Q: What chemical problem does this site on a Capnocytophaga PIN domain nuclease pose for an antibody Fv?

A: Its largely helical surface mixes exposed hydrophobic side chains with acidic and basic ones. A binder must cover the greasy patches without burying charges unpartnered. Every structure and outcome here is computed, and none is measured.

Q: The target sequence is: MIVIADSNIFFGSLIAPNGELASILKDKNMQFMAPDYIIEEVKDHLDTIKKKRKKDKTNRQILADLALLLKNITVVPLEDLSNKNIQKAFSIVKDIDEDDYPFIAMHLQYKHKIWSRDEDLIEGLTQKGYGHFFTSTEELKKHLYKKKK

The starting Fv is: VH: DVQLQESGPSLVKPSQTLSLTCSVTGDLIIIDYWSWIRKFPGNRLEYMGYVFLKGTTFYNPSLKSRISITRDTSKNQYYLDLNSVTTEDTATYYCANHILKYWGQGTLVTVSA VL: DIVLTQSPATLSVTPGNSVSLSCRASQSIFKNLHWYQQKSHESPRLLIKYASKLLSGIPSRFSGSGSGTDFTLSINSVETEDFGMYFCQQDFSKLPTFGGGTKLEIK

A model of the two together, with the target as the first chain:
């Protein structure tokens, strides 16, 4: 099962490295993809990540943590996505949050579901008939339980 | 703040290898794309290539047989090697990050007999 | 390769006047067009990304517009510090390419 992880999965994993999101993201029975866009998203939100962490870390230490998370994740450059899928993704999502188009474009291109915690995005796309783009934390946990059997 | 600084020779003879170092502070080179760009006399800019996560690279096809971009994550440095240079490789060489937001100061390399 | 053609090559302006710089792509590049300023003896400075998104710390007199093949950088009320070279750059294709530049100089 290959899953596209959104930026908030990485934020939550960097804030709480022993939490549920981080545990799932690191699980060797999962295969994750993410657009290279998440690197800039993390860099743009370093102050927020540091503020929400229980234990202090420097920007450099948080970026090192991100590098470790990405070691076993397929990071896709946006230029590898087709122009047709990028344009379609932008048109689908621009009235909700245009900055989320990379995740939609990856779904259109690779057909893997998006693991997201952004309720506004999920609700907005569900109302447009695109709710099937997404998977949930609970669905991933069920998949991991079956894999251990 | 992210800072990049090029270092290396300013004069290289034809047929030799041009070797440059970029030293990065304020960011970790393991986590991003790290690029080389050059500016020719007459203000033409050319993207040369990058090194990225896990050491993967991309090179401008016009340079593919002559270029190597490598990194040393322990020194937080990355490198340009350009083989078999000619006078047409005379340019100012810049290192830069992924979105080309942070650039080094640039270093002029002259290829002359 | 995607060719970016900038015009004019040189633009002479009196401080206080407004200018527009053109960049045209040889094929559609969506909004993947970025604008840079380079003053003498300095590195390029990113002004605008994705055609119209002004970077933090760049004066609001700079703005960008366009999509597809035709793009414009506008400077409202040029100041003396704005003189120098301006480049467009695309990253829609795997290989980024740059325009030939527009020199903005004092009239």
């Amino acid at each position: 099962m290959i899953v596209i992880a959104d930026s908030n999965i990485f934020f939550g994993s960097l804030i709480a490295p022993n939490g549920e999101l981080a545990s799932i993201l690191k699980d060797k029975n999962m295969q994750f993809m993410a657009p290279d866009y998440i690197i800039e998203e993390v860099k743009d939100h370093l102050d927020t990540i540091k503020k929400k962490r229980k234990k202090d870390k420097t920007n450099r230490q948080i970026l090192a943590d991100l590098a470790l998370l990405l070691k076993n994740i397929t990071v896709v450059p946006l230029e590898d996505l087709s122009n047709k899928n990028i344009q379609k993704a932008f048109s689908i999502v621009k009235d909700i949050d245009e900055d989320d188009y990379p995740f939609i474009a990856m779904h259109l291109q690779y057909k893997h579901k998006i693991w997201s915690r952004d309720e506004d995005l999920i609700e907005g796309l569900t109302q447009k008939g695109y709710g099937h783009f997404f998977t949930s934390t609970e669905e991933l946990k069920k998949h991991l339980y079956k894999k251990k059997k | 703040d992210v800072q990049l600084q090029e270092s290396g020779p300013s004069l290289v003879k034809p047929s030799q290898t041009l070797s440059l170092t970029c030293s990065v502070t304020g960011d970790l080179i393991i986590i991003d794309y790290w690029s080389w760009i050059r500016k020719f006399p007459g203000n033409r800019l050319e993207y040369m290539g990058y090194v990225f996560l896990k050491g993967t690279t991309f090179y401008n096809p016009s340079l593919k047989s002559r270029i190597s971009i490598t990194r040393d994550t322990s020194k937080n440095q990355y490198y340009l090697d350009l083989n078999s240079v000619t006078t047409e490789d005379t340019a100012t060489y810049y290192c830069a990050n992924h979105i080309l937001k942070y650039w080094g100061q640039g270093t002029l390399v002259t290829v002359s007999a | 390769d995607i060719v970016l053609t900038q015009s004019p090559a040189t633009l002479s302006v009196t401080p206080g006047n407004s200018v527009s710089l053109s960049c045209r792509a040889s094929q559609s590049i969506f909004k993947n067009l970025h604008w840079y300023q380079q003053k003498s003896h300095e590195s390029p400075r990113l002004l605008i990304k994705y055609a119209s998104k002004l970077l933090s710390g760049i004066p609001s007199r700079f703005s960008g517009s366009g999509s597809g093949t035709d793009f414009t950088l506008s400077i409202n009320s040029v100041e003396t510090e704005d003189f120098g070279m301006y480049f467009c750059q695309q990253d829609f294709s795997k290989l980024p390419t740059f325009g030939g530049g527009t020199k903005l100089e004092i009239k």

Numbering runs sequentially along each chain. Binder residues carry VH or VL, and all others belong to the target. Does VH D32Y make this binder stickier?

A: No, it is predicted to be far less sticky. VH Asp32, in CDR-H1, forms a salt bridge with target Lys43, though it lies near the like-charged Glu40. The mutant has no reliable pose, suggesting that the bridge outweighs that repulsion.

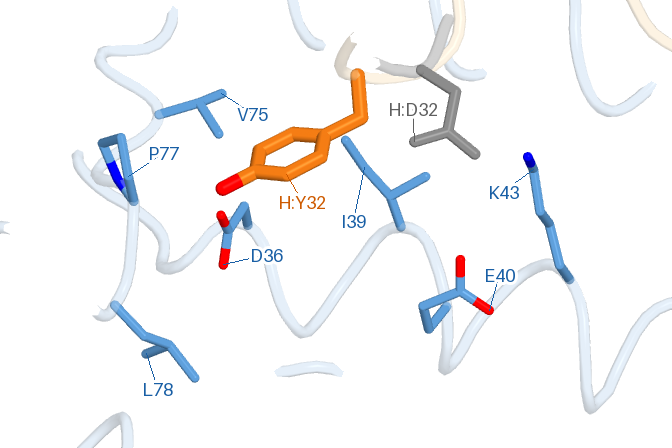
VH D32Y overlaid on the earlier pose near Glu40 and Lys43, with the old side chain gray, the new orange and target residues blue. Throughout, dashed lines are the polar contacts of just the one model drawn; the description keeps to bonds found in a majority of the models.

Q: Is VH L28W with VH D32W a gain, a loss or neutral for binding?

A: A large predicted loss. VH Leu28 in CDR-H1 rests against target Arg60, Leu63 and Ala64, while VH Asp32 pairs with Lys43. The model cannot place this mutant confidently. Added bulk and lost charge are both plausible causes.

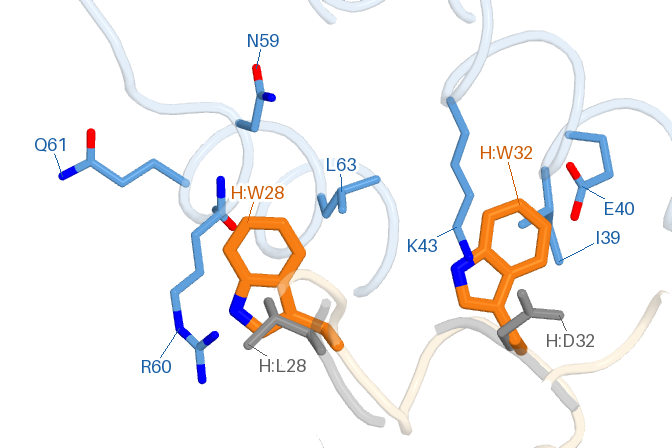
VH L28W and D32W overlaid on the earlier pose near Lys43, Arg60 and Leu63.

Q: If we swap in VH I31D, does the binder hold on any differently?

A: Yes, its predicted hold is much weaker. VH Ile31, also in CDR-H1, nestles against target Leu66 and Ala67. Aspartate probably cannot reproduce that nonpolar fit, and no dependable pose emerges.

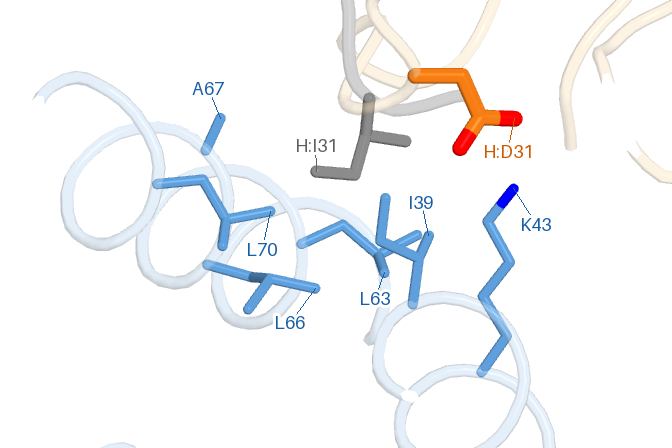
VH I31D near Leu66 and Ala67.

Q: Is VL F30P likely to gain or lose affinity?

A: It is predicted to lose affinity. VL Phe30 in CDR-L1 covers target Ile86, Gln87 and Phe90. Proline offers less surface and constrains the backbone, either of which might explain the mutant's uncertain placement.

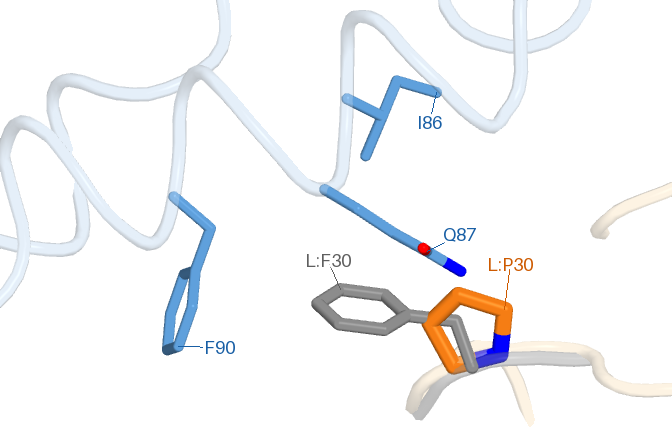
VL F30P overlaid on the earlier pose near Ile86, Gln87 and Phe90.

Q: What does VH G26A with VH H98N do to the strength of the complex?

A: The pair is predicted to weaken it. VH Gly26 has no stable target contact, and VH His98 in CDR-H3 only grazes Asp36. The mutant's pose is unreliable, which such sparse contacts do not explain.

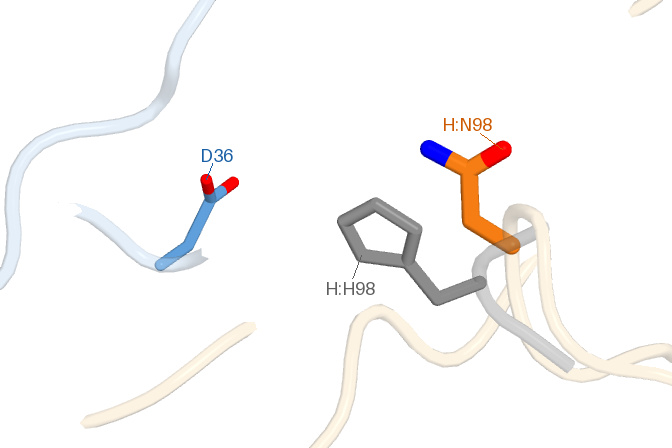
VH H98N near Asp36.

Q: Does VL K31R with VL N32S make the binder stickier?

A: Yes, stickier in the prediction, and it becomes the running best. Neither original CDR-L1 residue touches the target consistently. VL Arg31 now lies against Phe90, plausibly because its flat guanidinium suits an aromatic ring, while VL Ser32 makes no lasting contact. VL Phe30 also reaches Tyr101, VH Ile31 reaches Leu63, and VL Lys49 pairs with Asp44, although VH Lys54 loses its packing against Lys71. Neither mutation can take sole credit.

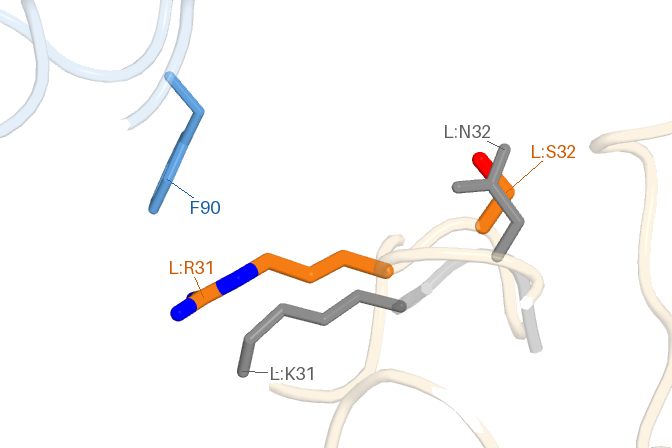
VL K31R and N32S near Phe90.

Q: On that new background, is VH D32L a gain, a loss or neutral?

A: A large computed loss. Leucine is close to aspartate in size but cannot pair with target Lys43, and the pose becomes uncertain. This points to charge mattering here, beyond bulk alone.

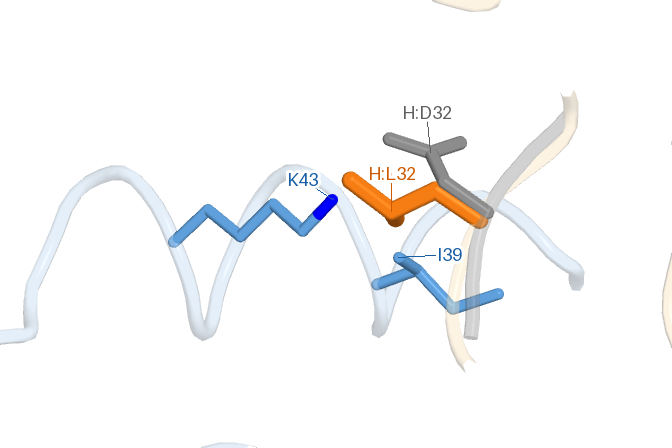
VH D32L overlaid on the earlier pose near Ile39 and Lys43.

Q: With VH I31L, does the binder hold on differently?

A: Yes, it is expected to lose much of its hold. VH Ile31 fits against target Leu63, Leu66 and Ala67, whereas its isomer yields no trustworthy pose. Hydrophobicity alone seems insufficient, and branching near the backbone may matter.

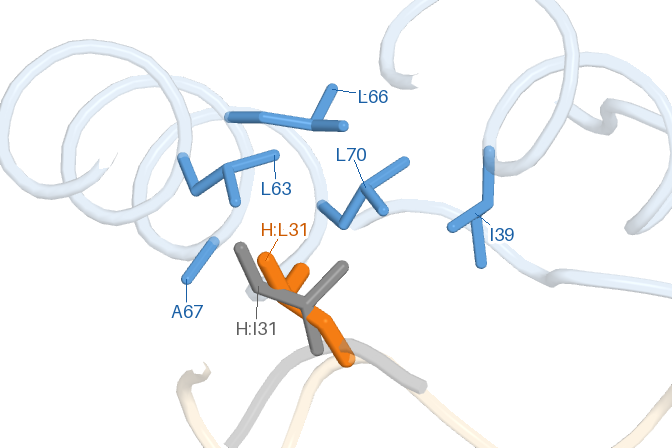
VH I31L near Leu63, Leu66 and Ala67.

Q: Is VL R31S with VL S93D likely to gain or lose affinity?

A: Likely to lose, by the prediction. VL Ser31 gives up the arginine's contact with target Phe90. In CDR-L3, VL Ser93 only brushes Glu79, whereas VL Asp93 pairs with Arg60 in a different binding pose. That bridge therefore does not simply add to the old interface.

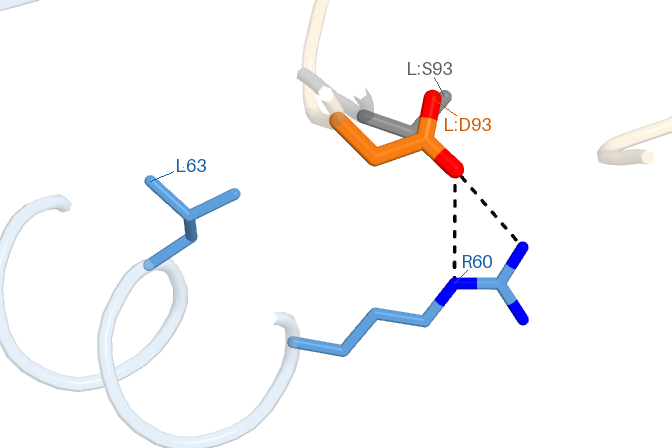
VL S93D near Arg60 and Leu63, with the old binder overlaid on the new pose.

Q: What does VH D27E with VH Y33L do to the complex?

A: It weakens it greatly in the model, leaving no confident placement. In CDR-H1, VH Asp27 pairs with target Lys43, and VH Tyr33 lies against Asp36 and hydrogen-bonds to it. Glutamate changes the charge's reach and leucine lacks the hydroxyl, so either could be responsible.

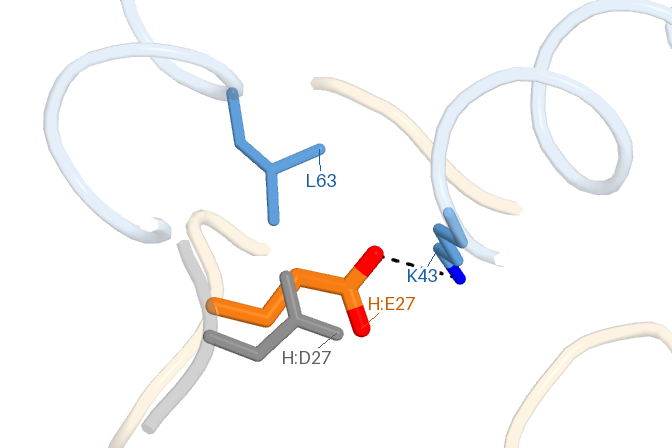
VH D27E near Lys43 and Leu63.

Q: Does VL S28H with VL Y50R make the binder stickier?

A: No, it is predicted to be less sticky. VL His28 loses the serine's faint contacts with target Asn83 and Gln87. In CDR-L2, VL Tyr50's hydrogen bond to Glu40 gives way to an arginine salt bridge with Asp99, while VL Phe30 shifts from Tyr101 toward Gln87. The new bridge apparently does not repay the losses.

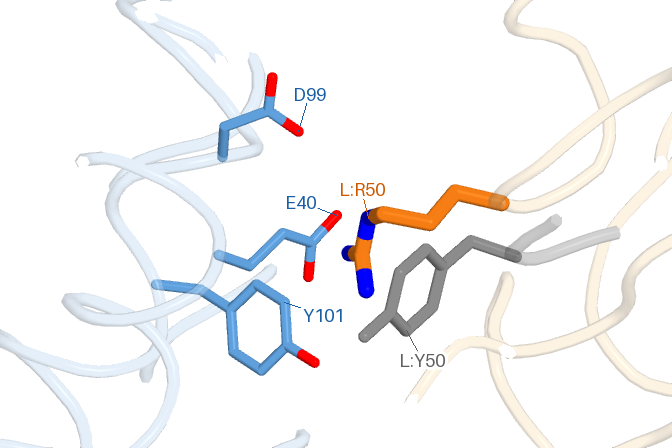
VL Y50R near Glu40, Asp99 and Tyr101.

Q: Is VH I99R a gain, a loss or neutral?

A: A predicted gain, carried forward in the running best. VH Ile99 in CDR-H3 puts a nonpolar side chain against target Glu40. Arginine forms salt bridges with Asp36 and Glu79, probably a better match for this acidic patch. VH His98 also settles against Asp36 and VH Lys101 pairs with Asp44, while VL Lys94 leaves Glu79.

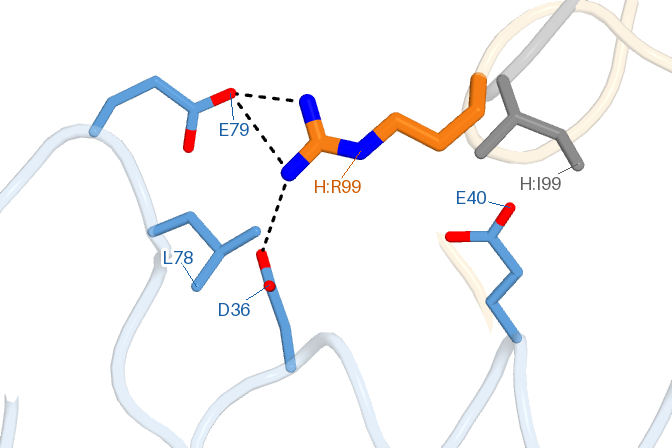
VH I99R near Asp36, Glu40 and Glu79.

Q: If we swap in VL F92R, does the hold change?

A: Yes, the modelled hold improves, making this the running best. VL Phe92 in CDR-L3 simply leans on target Asn83. Arginine hydrogen-bonds to Asn83 and the backbone of Leu78 and Leu81, likely supplying donors that the ring lacks. VH Arg99 also pairs with Glu40, and VH Asp32 tucks against Ile39 and Lys43.

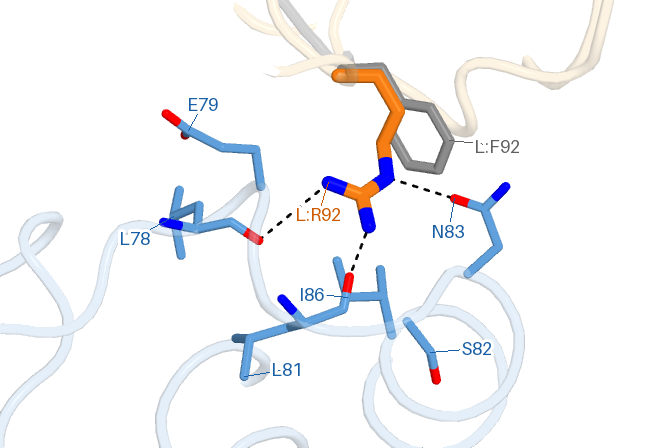
VL F92R near Leu78, Leu81 and Asn83.

Q: Is VH K54R likely to gain or lose affinity?

A: Likely neither. Predicted affinity holds, and the running best keeps its lysine. VH Lys54 in CDR-H2 skims target Lys71, whereas arginine hydrogen-bonds to the Leu70 backbone. That bond may do little more than replace one to water.

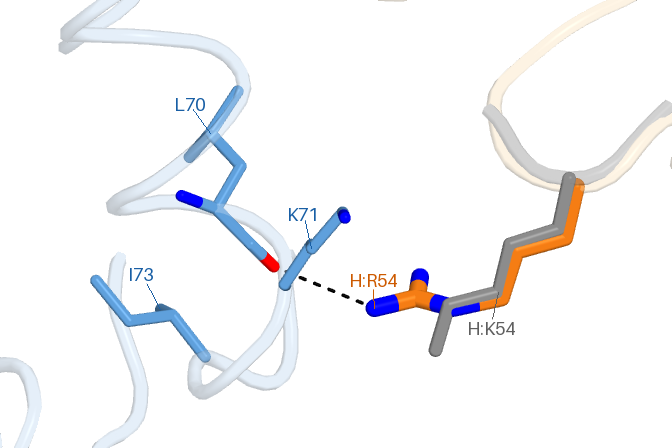
VH K54R near Leu70 and Lys71.

Q: What does VH W34F do to the strength of the complex?

A: It is predicted to weaken it. VH Trp34 makes only glancing contact with target Lys43, and phenylalanine makes no steady contact. Yet VH Asp27 switches from Lys43 to Arg60, VH Leu28 loses Ala64, VH Asp32 loses Ile39, and VH Ile31 gains Leu70. The tryptophan probably supports the shape of CDR-H1.

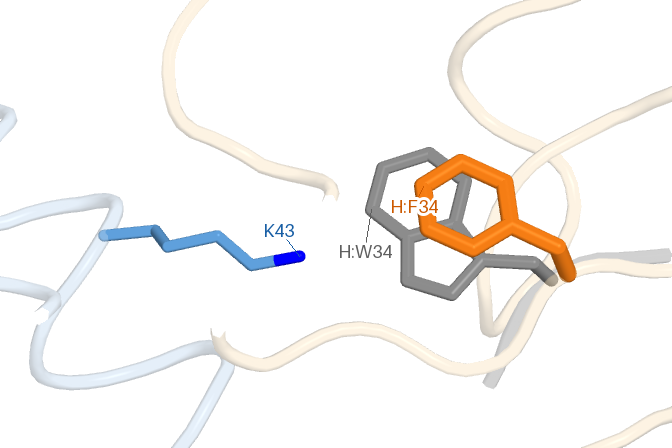
VH W34F near Lys43.

Q: Does VH D32N with VL F30M make the binder stickier?

A: No, the prediction is far less sticky. VH Asn32 loses the salt bridge to target Lys43 and only brushes it and Ile39. VL Met30 keeps Ile86 and Gln87 and adds Asn83, but loses Phe90 and Tyr101. VL Arg31 also leaves Phe90, and bridges to Glu40 and Asp44 give way to others with Glu79 and Asp80. Both mutations may contribute.

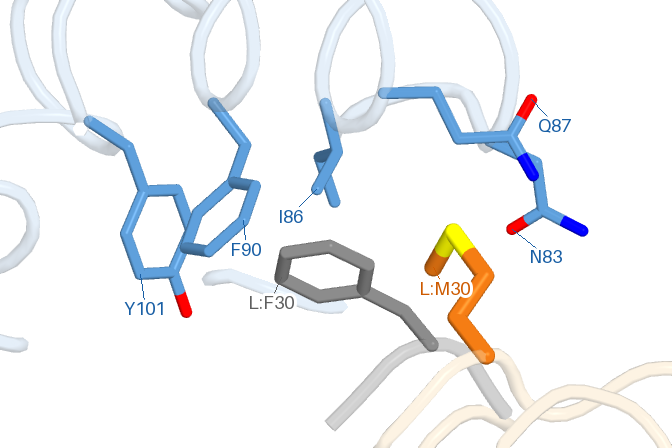
VL F30M near Ile86, Phe90 and Tyr101.

Q: Which design is best overall?

A: The one combining VH I99R with VL K31R, N32S and F92R. It has a confidently modelled interface and is predicted to bind far better than the start.

Its sequence is: VH: DVQLQESGPSLVKPSQTLSLTCSVTGDLIIIDYWSWIRKFPGNRLEYMGYVFLKGTTFYNPSLKSRISITRDTSKNQYYLDLNSVTTEDTATYYCANHRLKYWGQGTLVTVSA VL: DIVLTQSPATLSVTPGNSVSLSCRASQSIFRSLHWYQQKSHESPRLLIKYASKLLSGIPSRFSGSGSGTDFTLSINSVETEDFGMYFCQQDRSKLPTFGGGTKLEIK

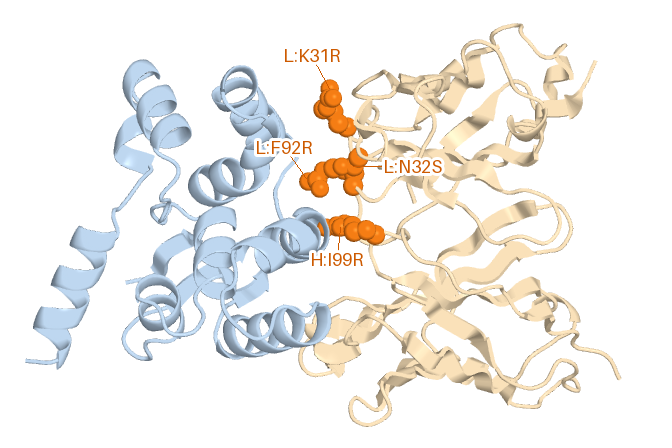
The final complex, with the target pale blue, the binder pale orange and side chains differing from the start as orange spheres.

Q: What does this target want from a binder?

A: The predictions favor a match to each patch. Target Lys43 suits aspartates at VH 27 and 32. The acidic Asp36, Glu40, Asp44 and Asp99 suit positive partners, namely VH Arg99 and Lys101 and VL Lys49 and Lys53, with hydrogen bonds from VH Tyr33 and VL Tyr50. Asn83 and the nearby backbone favor the donors of VL Arg92.

On the nonpolar side, VH Leu28 and Ile31 fit around Leu63, VH Phe52 and Leu53 cover Val75, and VL Phe30 and Arg31 meet Phe90.

The predictions argue against neutralizing VH Asp32, reshaping VH Ile31, shrinking VH Trp34 or giving up VL Phe30's ring. They also caution against trading established contacts for a single new salt bridge.